# Interface edits in a minibinder against a Nonomuraea cupin protein

The starting design was a 63-residue helical minibinder that laid its second and third helices across a largely hydrophobic β-strand surface of the target, a cupin domain-containing protein from Nonomuraea. All structures and binding outcomes were computed, and none was measured experimentally.

Target sequence: MPIVLSPEDVVSHDTDARRIWRLLTPETCGANLGAVAGLVAYKYRSPADEPPAGQLGEGHARAEFYYVTQGAGVVRTPAERLEIAAGQAFVIEAGIPHTIWSDQPDQPVLTFYVSLK

Starting design: MTPEEIEEIAREAFRRVGYEDDPLARTIIALIVAGARQLGMDREETERMARAFAEAYERYKRR

A model of the two together, with the target as the first chain:
């Protein structure tokens, strides 16, 4: 059966830092694809609230691929602080600590992501 | 756009970087198709996303 899902069809995981919709998973697709996909809205951080390189989130077990659909912001890893914007893609390699946020107070960075399993 | 049109866009992008047949790339292509449909992307957006993912994948594989 073809499956078409939208954000309102799934329960999102909403925290102070971001809101995640897991749209394409083995459960929703009825098949194990070796990856999951969905949307993440990364929330605003002011310059005063940027994390230092030693206080980033834990890395993931596998690589994650992101495409920015809306907004502008920053990807911070121990080695880099990269500005990102709509139309760009980036990869967070397995195990790399990182934090992503919007640099625009009234617009999150919205991404379509693919998280490898 | 039809799923078939989106798939050919994504396959062409991954073909250009030499990874169309890589098993993990095939999974990413399938998810691009599903994602582009769910997000209502037009051809230009789909081509941009597919190329961006393919180039990111190439850098990931060649590291």
């Amino acid at each position: 059966m073809p499956i078409v899902l939208s954000p309102e069809d799934v329960v999102s995981h909403d925290t102070d830092a971001r809101r995640i919709w897991r749209l394409l998973t083995p459960e929703t697709c009825g098949a194990n694809l070796g990856a999951v996909a969905g949307l993440v809205a990364y929330k605003y951080r002011s310059p005063a609230d940027e994390p230092p390189a030693g206080q980033l989130g834990e890395g993931h077990a596998r690589a994650e691929f992101y495409y920015v659909t809306q907004g502008a912001g920053v990807v911070r890893t121990p080695a880099e602080r990269l500005e990102i914007a709509a139309g760009q893609a980036f990869v967070i390699e397995a195990g790399i600590p990182h934090t992503i946020w919007s640099d625009q107070p009234d617009q999150p960075v919205l991404t379509f992501y693919v998280s490898l399993k | 756009m039809t799923p078939e049109e989106i798939e050919e866009i994504a396959r062409e992008a991954f073909r250009r970087v030499g990874y169309e047949d890589d098993p993990l790339a095939r999974t990413i292509i399938a998810l691009i198709v599903a994602g582009a449909r769910q997000l209502g992307m037009d051809r230009e957006e789909t081509e941009r996303m597919a190329r961006a993912f393919a180039e990111a994948y190439e850098r990931y594989k060649r590291r």

On helix 2, binder Leu24 and Ile28 met target Leu116, while binder Leu31 sat among target Leu24, Ala35, Ala37 and Val114. Binder Thr27 and Gln38 formed hydrogen bonds to the backbone of target Leu33 and Leu5, respectively. On helix 3, binder Met49 and Phe53 covered target Tyr67 and Phe112, and binder Tyr57 and Tyr60 lay against target Phe65. The binder's terminal Arg63 formed a salt bridge with target Glu93. All edits were made in the binder.

## The ends of helices 2 and 3

The binder bearing p.Gln38Ile was predicted to outperform the starting design by a wide margin. Ile38 gave up the hydrogen bond to target Leu5 but still rested against that residue and also reached target Leu23. A branched hydrocarbon probably suited these leucines better than an amide did, although binder Leu31 and Leu39 lost some contacts. This design became the running best.

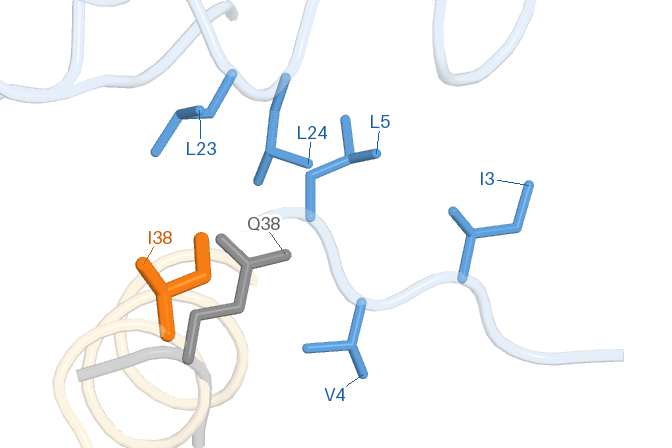
The p.Gln38Ile edit near target Leu5 and Leu23, with the old side chain in gray, the new one in orange and target residues in blue. Throughout, dashed lines are the polar contacts of just the one model drawn; some don't hold up in repeat predictions, and the text doesn't count them.

The p.Ala56Val edit left predicted affinity about the same. In the running best, Ala56 touched target Ala89, and valine extended this to target Phe65 and Phe90. The added nonpolar contact brought no clear benefit by itself, and the running best stood.

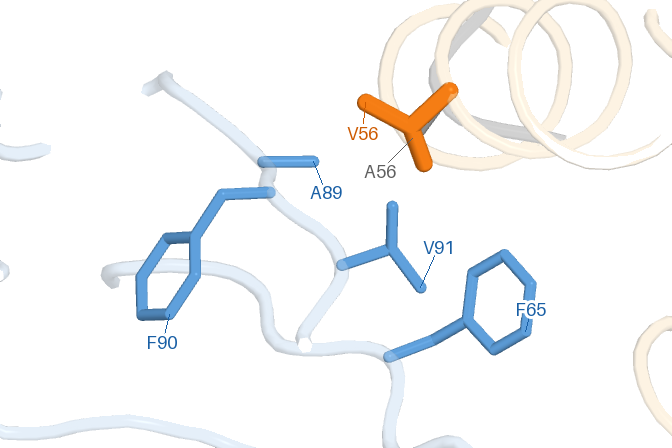
The p.Ala56Val edit beside target Phe65, Ala89, Phe90 and Val91.

With p.Arg63Val, predicted binding went down. Arg63 had lain against target Glu93 and paired with its charge, whereas the short, neutral valine only grazed it. Loss of the salt bridge was the likely cause, and arginine was retained.

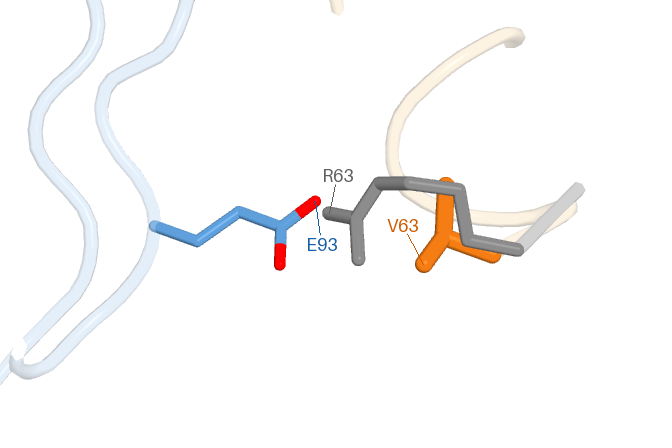
The p.Arg63Val edit beside target Glu93.

Introduced together, p.Ile38Phe and p.Phe53Ile were a large setback for modeled binding. Phe38 kept target Leu5 and Leu23 and added target Ser6, Pro7 and Leu39. Ile53, however, held only target Tyr67, where phenylalanine had also spanned target Phe65, Tyr66 and Phe112. Either lost coverage at 53 or excess bulk at 38 could have been responsible, and neither edit was kept.

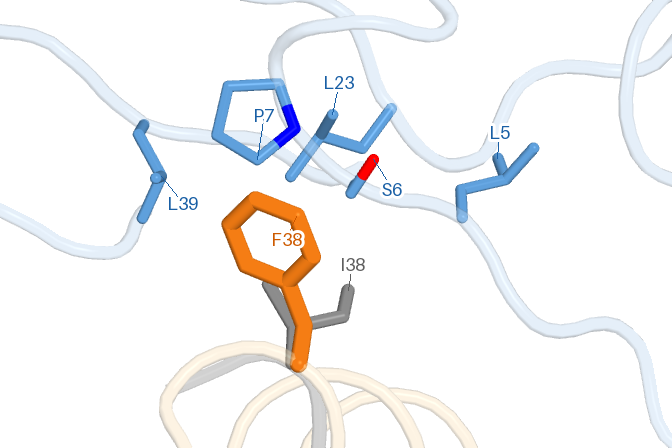
The p.Ile38Phe edit among target Leu5, Ser6, Pro7, Leu23 and Leu39.

The computed outcome of p.Arg37Tyr was a strongly destabilized complex. Arg37 had only brushed target Pro2 and Val4. Tyrosine settled on Val4, and binder Glu45 gained a hydrogen bond to target Tyr67, but binder Ile38 lost target Leu23 and binder Ala56 lost target Ala89. These mixed changes did not readily explain so large a drop. Arg37 stayed.

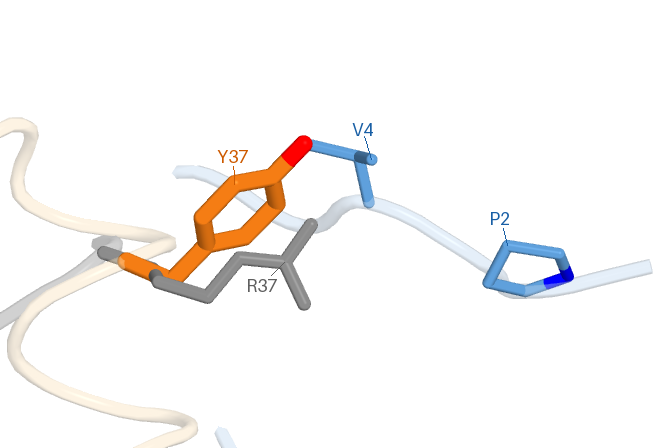
The p.Arg37Tyr edit near target Pro2 and Val4.

## The target's Tyr67 patch and the interface rim

The next design modeled p.Met41Tyr with p.Ala56Val, and the pair appeared to enhance binding. In the loop between the helices, Tyr41 lay against target Tyr67, which methionine had scarcely reached. Val56 extended from target Ala89 to Phe65, Phe90 and Val91, and binder Leu39 shifted from target Leu39 to target Thr69. Because valine alone had been neutral, the gain probably depended on the new aromatic contact at 41, perhaps with help from Val56. Both edits entered the running best.

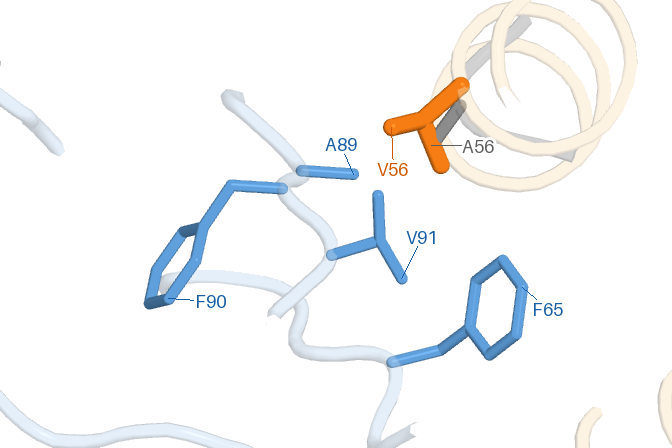
The p.Ala56Val edit of the paired design, with target Phe65, Ala89, Phe90 and Val91.

The binder bearing p.Met49Phe outperformed the running best in the predictions. On helix 3, Met49 had by this stage engaged only target Tyr67, while phenylalanine reached both Tyr67 and Phe112. A rigid ring plausibly fitted this aromatic pair better than a flexible thioether. Binder Ala34 and Ile38 also gained contact with target Leu24, and the edit was carried forward.

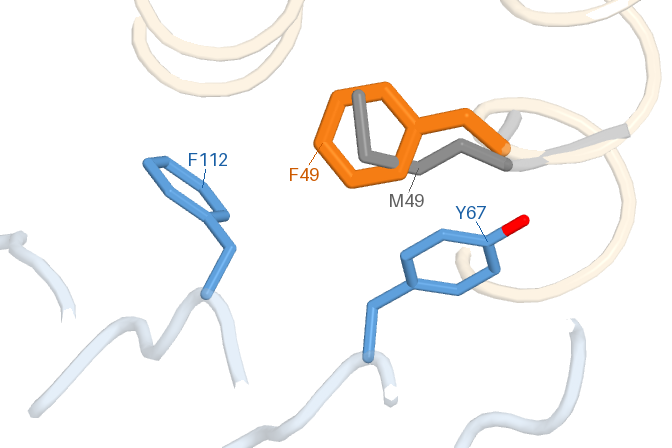
The p.Met49Phe edit beside target Tyr67 and Phe112.

The p.Ala30Pro edit had little effect on predicted affinity. Ala30, in helix 2, had skimmed target Met1, and proline instead leaned on target Pro2. Elsewhere, gains such as binder Leu31 on target Ala35 came with losses such as binder Phe53 on target Tyr67. Proline often strains a helix, but no net cost was evident here. The edit was not adopted.

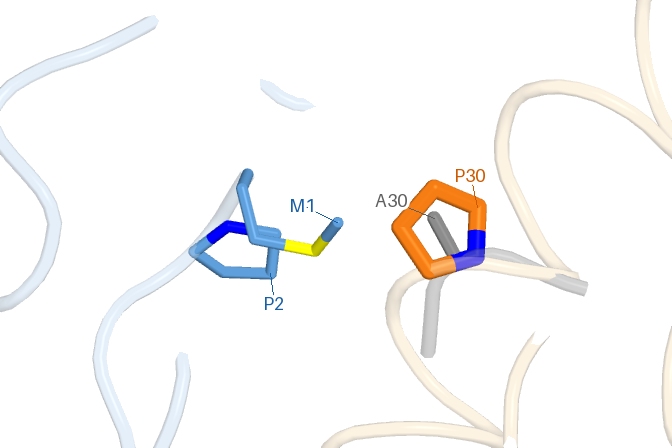
The p.Ala30Pro edit near target Met1 and Pro2.

With p.Phe49Gln, modeled binding fell sharply. Glutamine still met target Tyr67 but no longer reached target Phe112, and binder Tyr41 also came away from Tyr67. Together with the methionine comparison, this suggested that the site favored a large nonpolar ring and poorly accommodated a polar amide. Phe49 was retained.

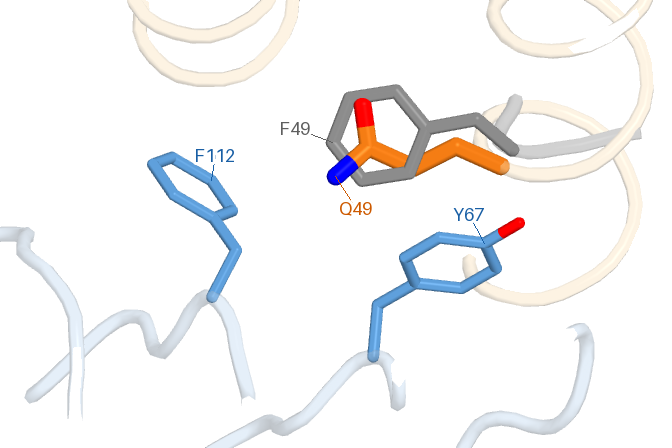
The p.Phe49Gln edit beside target Tyr67 and Phe112.

## The helix faces over the target's strands

Introduced into this binder, p.Leu24Gly was a setback for predicted binding. Binder Leu24, early in helix 2, had rested on target Leu116, which glycine hardly touched. Binder Thr27 and Ile28 picked up that contact, but binder Ala34 and Ile38 lost target Leu24. Removing the side chain probably weakened the packing, and glycine may also have loosened the helix. The running best was unchanged.

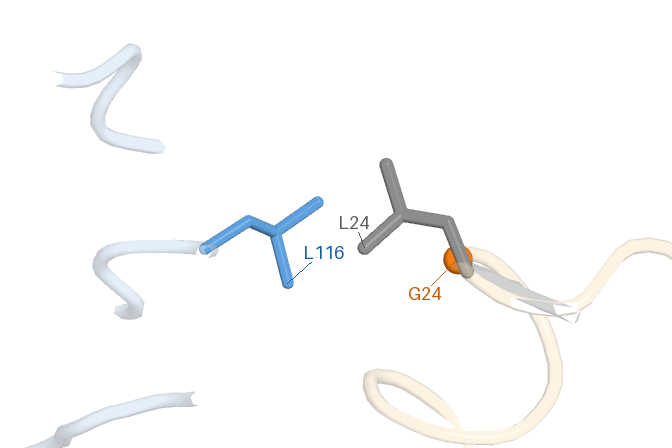
The p.Leu24Gly edit beside target Leu116.

The computed outcome of p.Leu31Phe with p.Phe53Met was a more stable complex. Phe31 preserved leucine's contacts with target Leu24, Ala37 and Val114 and added target Leu33, Ala35 and Val36. Met53 made only glancing contacts, where phenylalanine had pressed on target Phe65, Tyr67, Phe112 and Val114. The small target alanines may have left room for a ring at 31, but neither edit was tested alone, so the credit belonged to the pair. Both were carried forward.

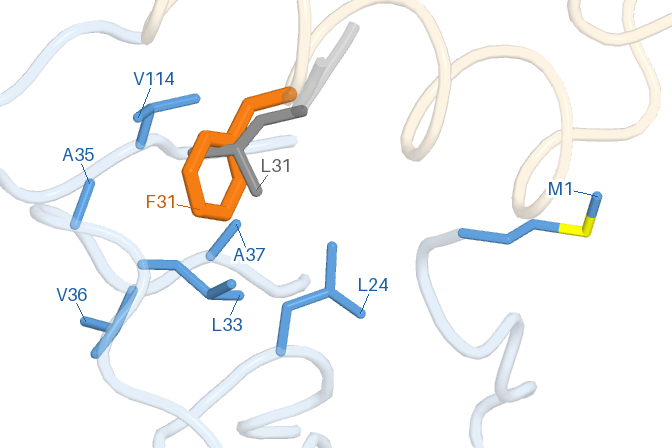
The p.Leu31Phe edit among target Leu24, Leu33, Ala35, Val36, Ala37 and Val114.

The following design modeled p.Arg48Val with p.Phe49Ile, which appeared to impair binding severely. Val48 settled against target Tyr67, where arginine had only grazed target Tyr67 and Gly87. Ile49 kept Tyr67 but lost target Phe112. That loss echoed methionine and glutamine at 49 and suggested that hydrophobicity without reach was insufficient, although the edit at 48 could also have contributed. Neither was kept.

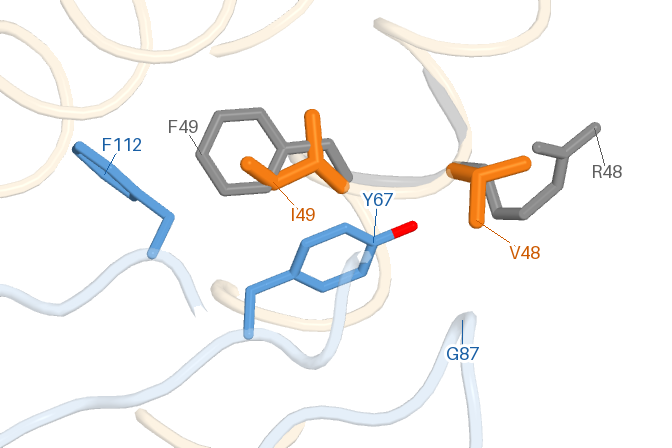
The p.Phe49Ile and p.Arg48Val edits with target Tyr67, Gly87 and Phe112.

The binder bearing p.Ile28Ala and p.Arg37Trp was predicted to fall far short of the running best. Ile28 had contacted target Phe65 and Val114, and Arg37 had by now settled on target Val4. The edited binder could not be placed reliably on the target, so its contacts were unknown. Lost nonpolar packing at 28 and another aromatic replacement at 37 were both plausible causes. The design was set aside.

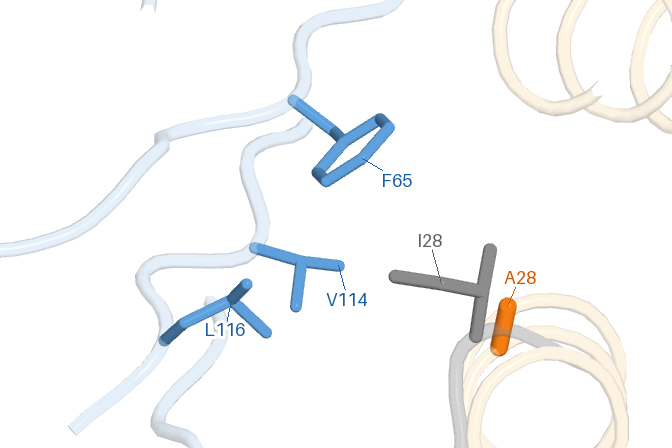
The site of p.Ile28Ala with target Phe65, Val114 and Leu116.

The p.Leu24Phe edit compromised predicted affinity. Binder Leu24 had contacted target Leu116, but the larger ring found no consistent partner on the target. Since glycine had also done worse, this position seemed to prefer a medium-sized aliphatic side chain, and leucine remained.

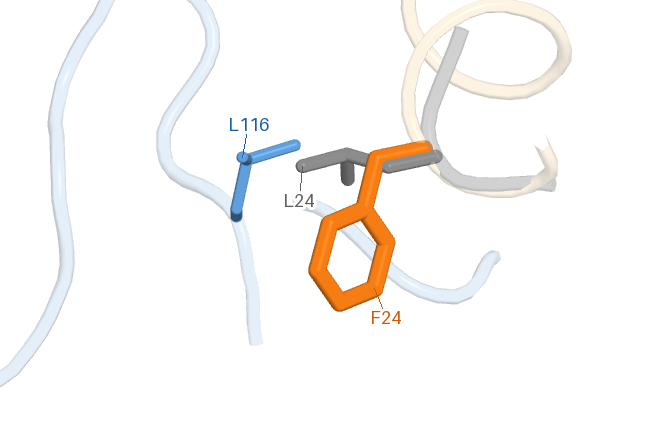
The p.Leu24Phe edit beside target Leu116.

With p.Met53Leu, modeled binding stayed about level. Methionine had lightly brushed target Phe65, Tyr66, Tyr67, Ala89 and Val114, whereas leucine sat more firmly on Ala89. With Phe31 and Phe49 present in the binder, either nonpolar side chain was apparently adequate here. The running best kept Met53.

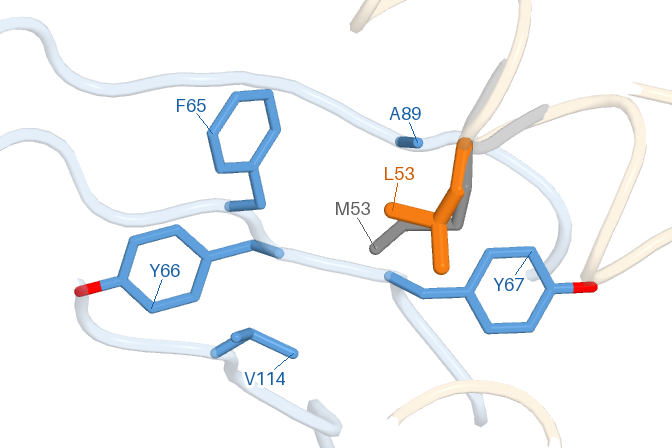
The p.Met53Leu edit among target Phe65, Tyr66, Tyr67, Ala89 and Val114.

Introduced together, p.Phe31Ile and p.Gly35Trp were a major setback for predicted binding. Phe31 had covered the patch around target Ala35 and Ala37, and Gly35, a helical turn away, had just touched target Phe112. No dependable bound arrangement emerged for the new design. Tryptophan may have been too bulky for the space at 35, and isoleucine may have underfilled the site at 31, but the effects could not be separated. Neither edit was adopted.

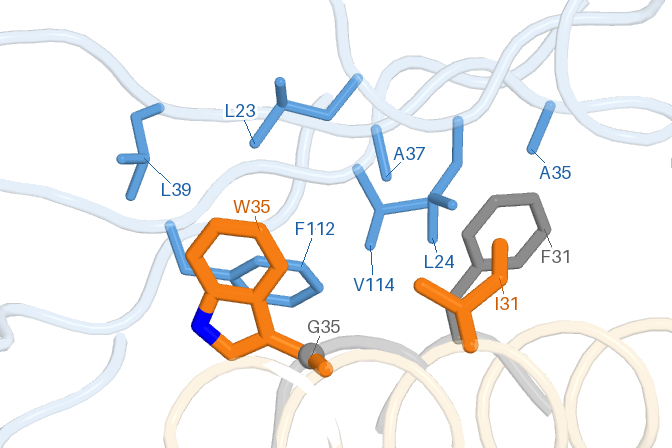
The sites of p.Phe31Ile and p.Gly35Trp with target Leu24, Ala35, Ala37, Phe112 and Val114.

## The whole interface

The best design overall carried p.Leu31Phe, p.Gln38Ile, p.Met41Tyr, p.Met49Phe, p.Phe53Met and p.Ala56Val. Its interface was modeled with confidence, and its predicted binding was far better than that of the starting design.

Final design: MTPEEIEEIAREAFRRVGYEDDPLARTIIAFIVAGARILGYDREETERFARAMAEVYERYKRR

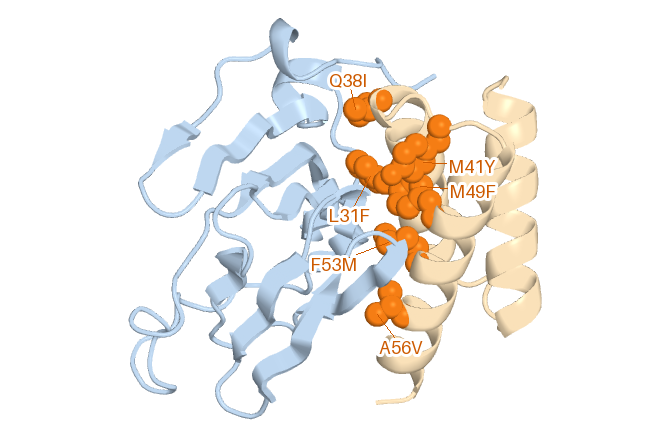
The final complex, with the target in pale blue, the binder in pale orange and side chains that differ from the start as orange spheres.

The predictions favored a nonpolar binder face with side chains sized to each site. The clearest single-edit evidence supported a branched aliphatic Ile38 near target Leu23 and an aromatic Phe49 spanning target Tyr67 and Phe112. Binder Tyr41 on target Tyr67 was favored together with binder Val56 near target Phe65. Binder Phe31, over target Ala35 and Ala37, was favored together with Met53, which leucine could replace. The predictions also favored keeping binder Leu24 against target Leu116, arginine at 37 near target Val4, and the positive charge at 63 opposite target Glu93.

They disfavored glutamine at binder position 49, glycine or phenylalanine at 24, tyrosine at 37 and valine at 63. Paired edits gave less certain warnings against shrinking 28, enlarging 35 or 38, placing valine at 48, or placing isoleucine at 31, 49 or 53. Extra contact alone did not ensure better predicted binding, and the favored designs covered the target's aliphatic and aromatic patches while preserving the salt bridge at the edge.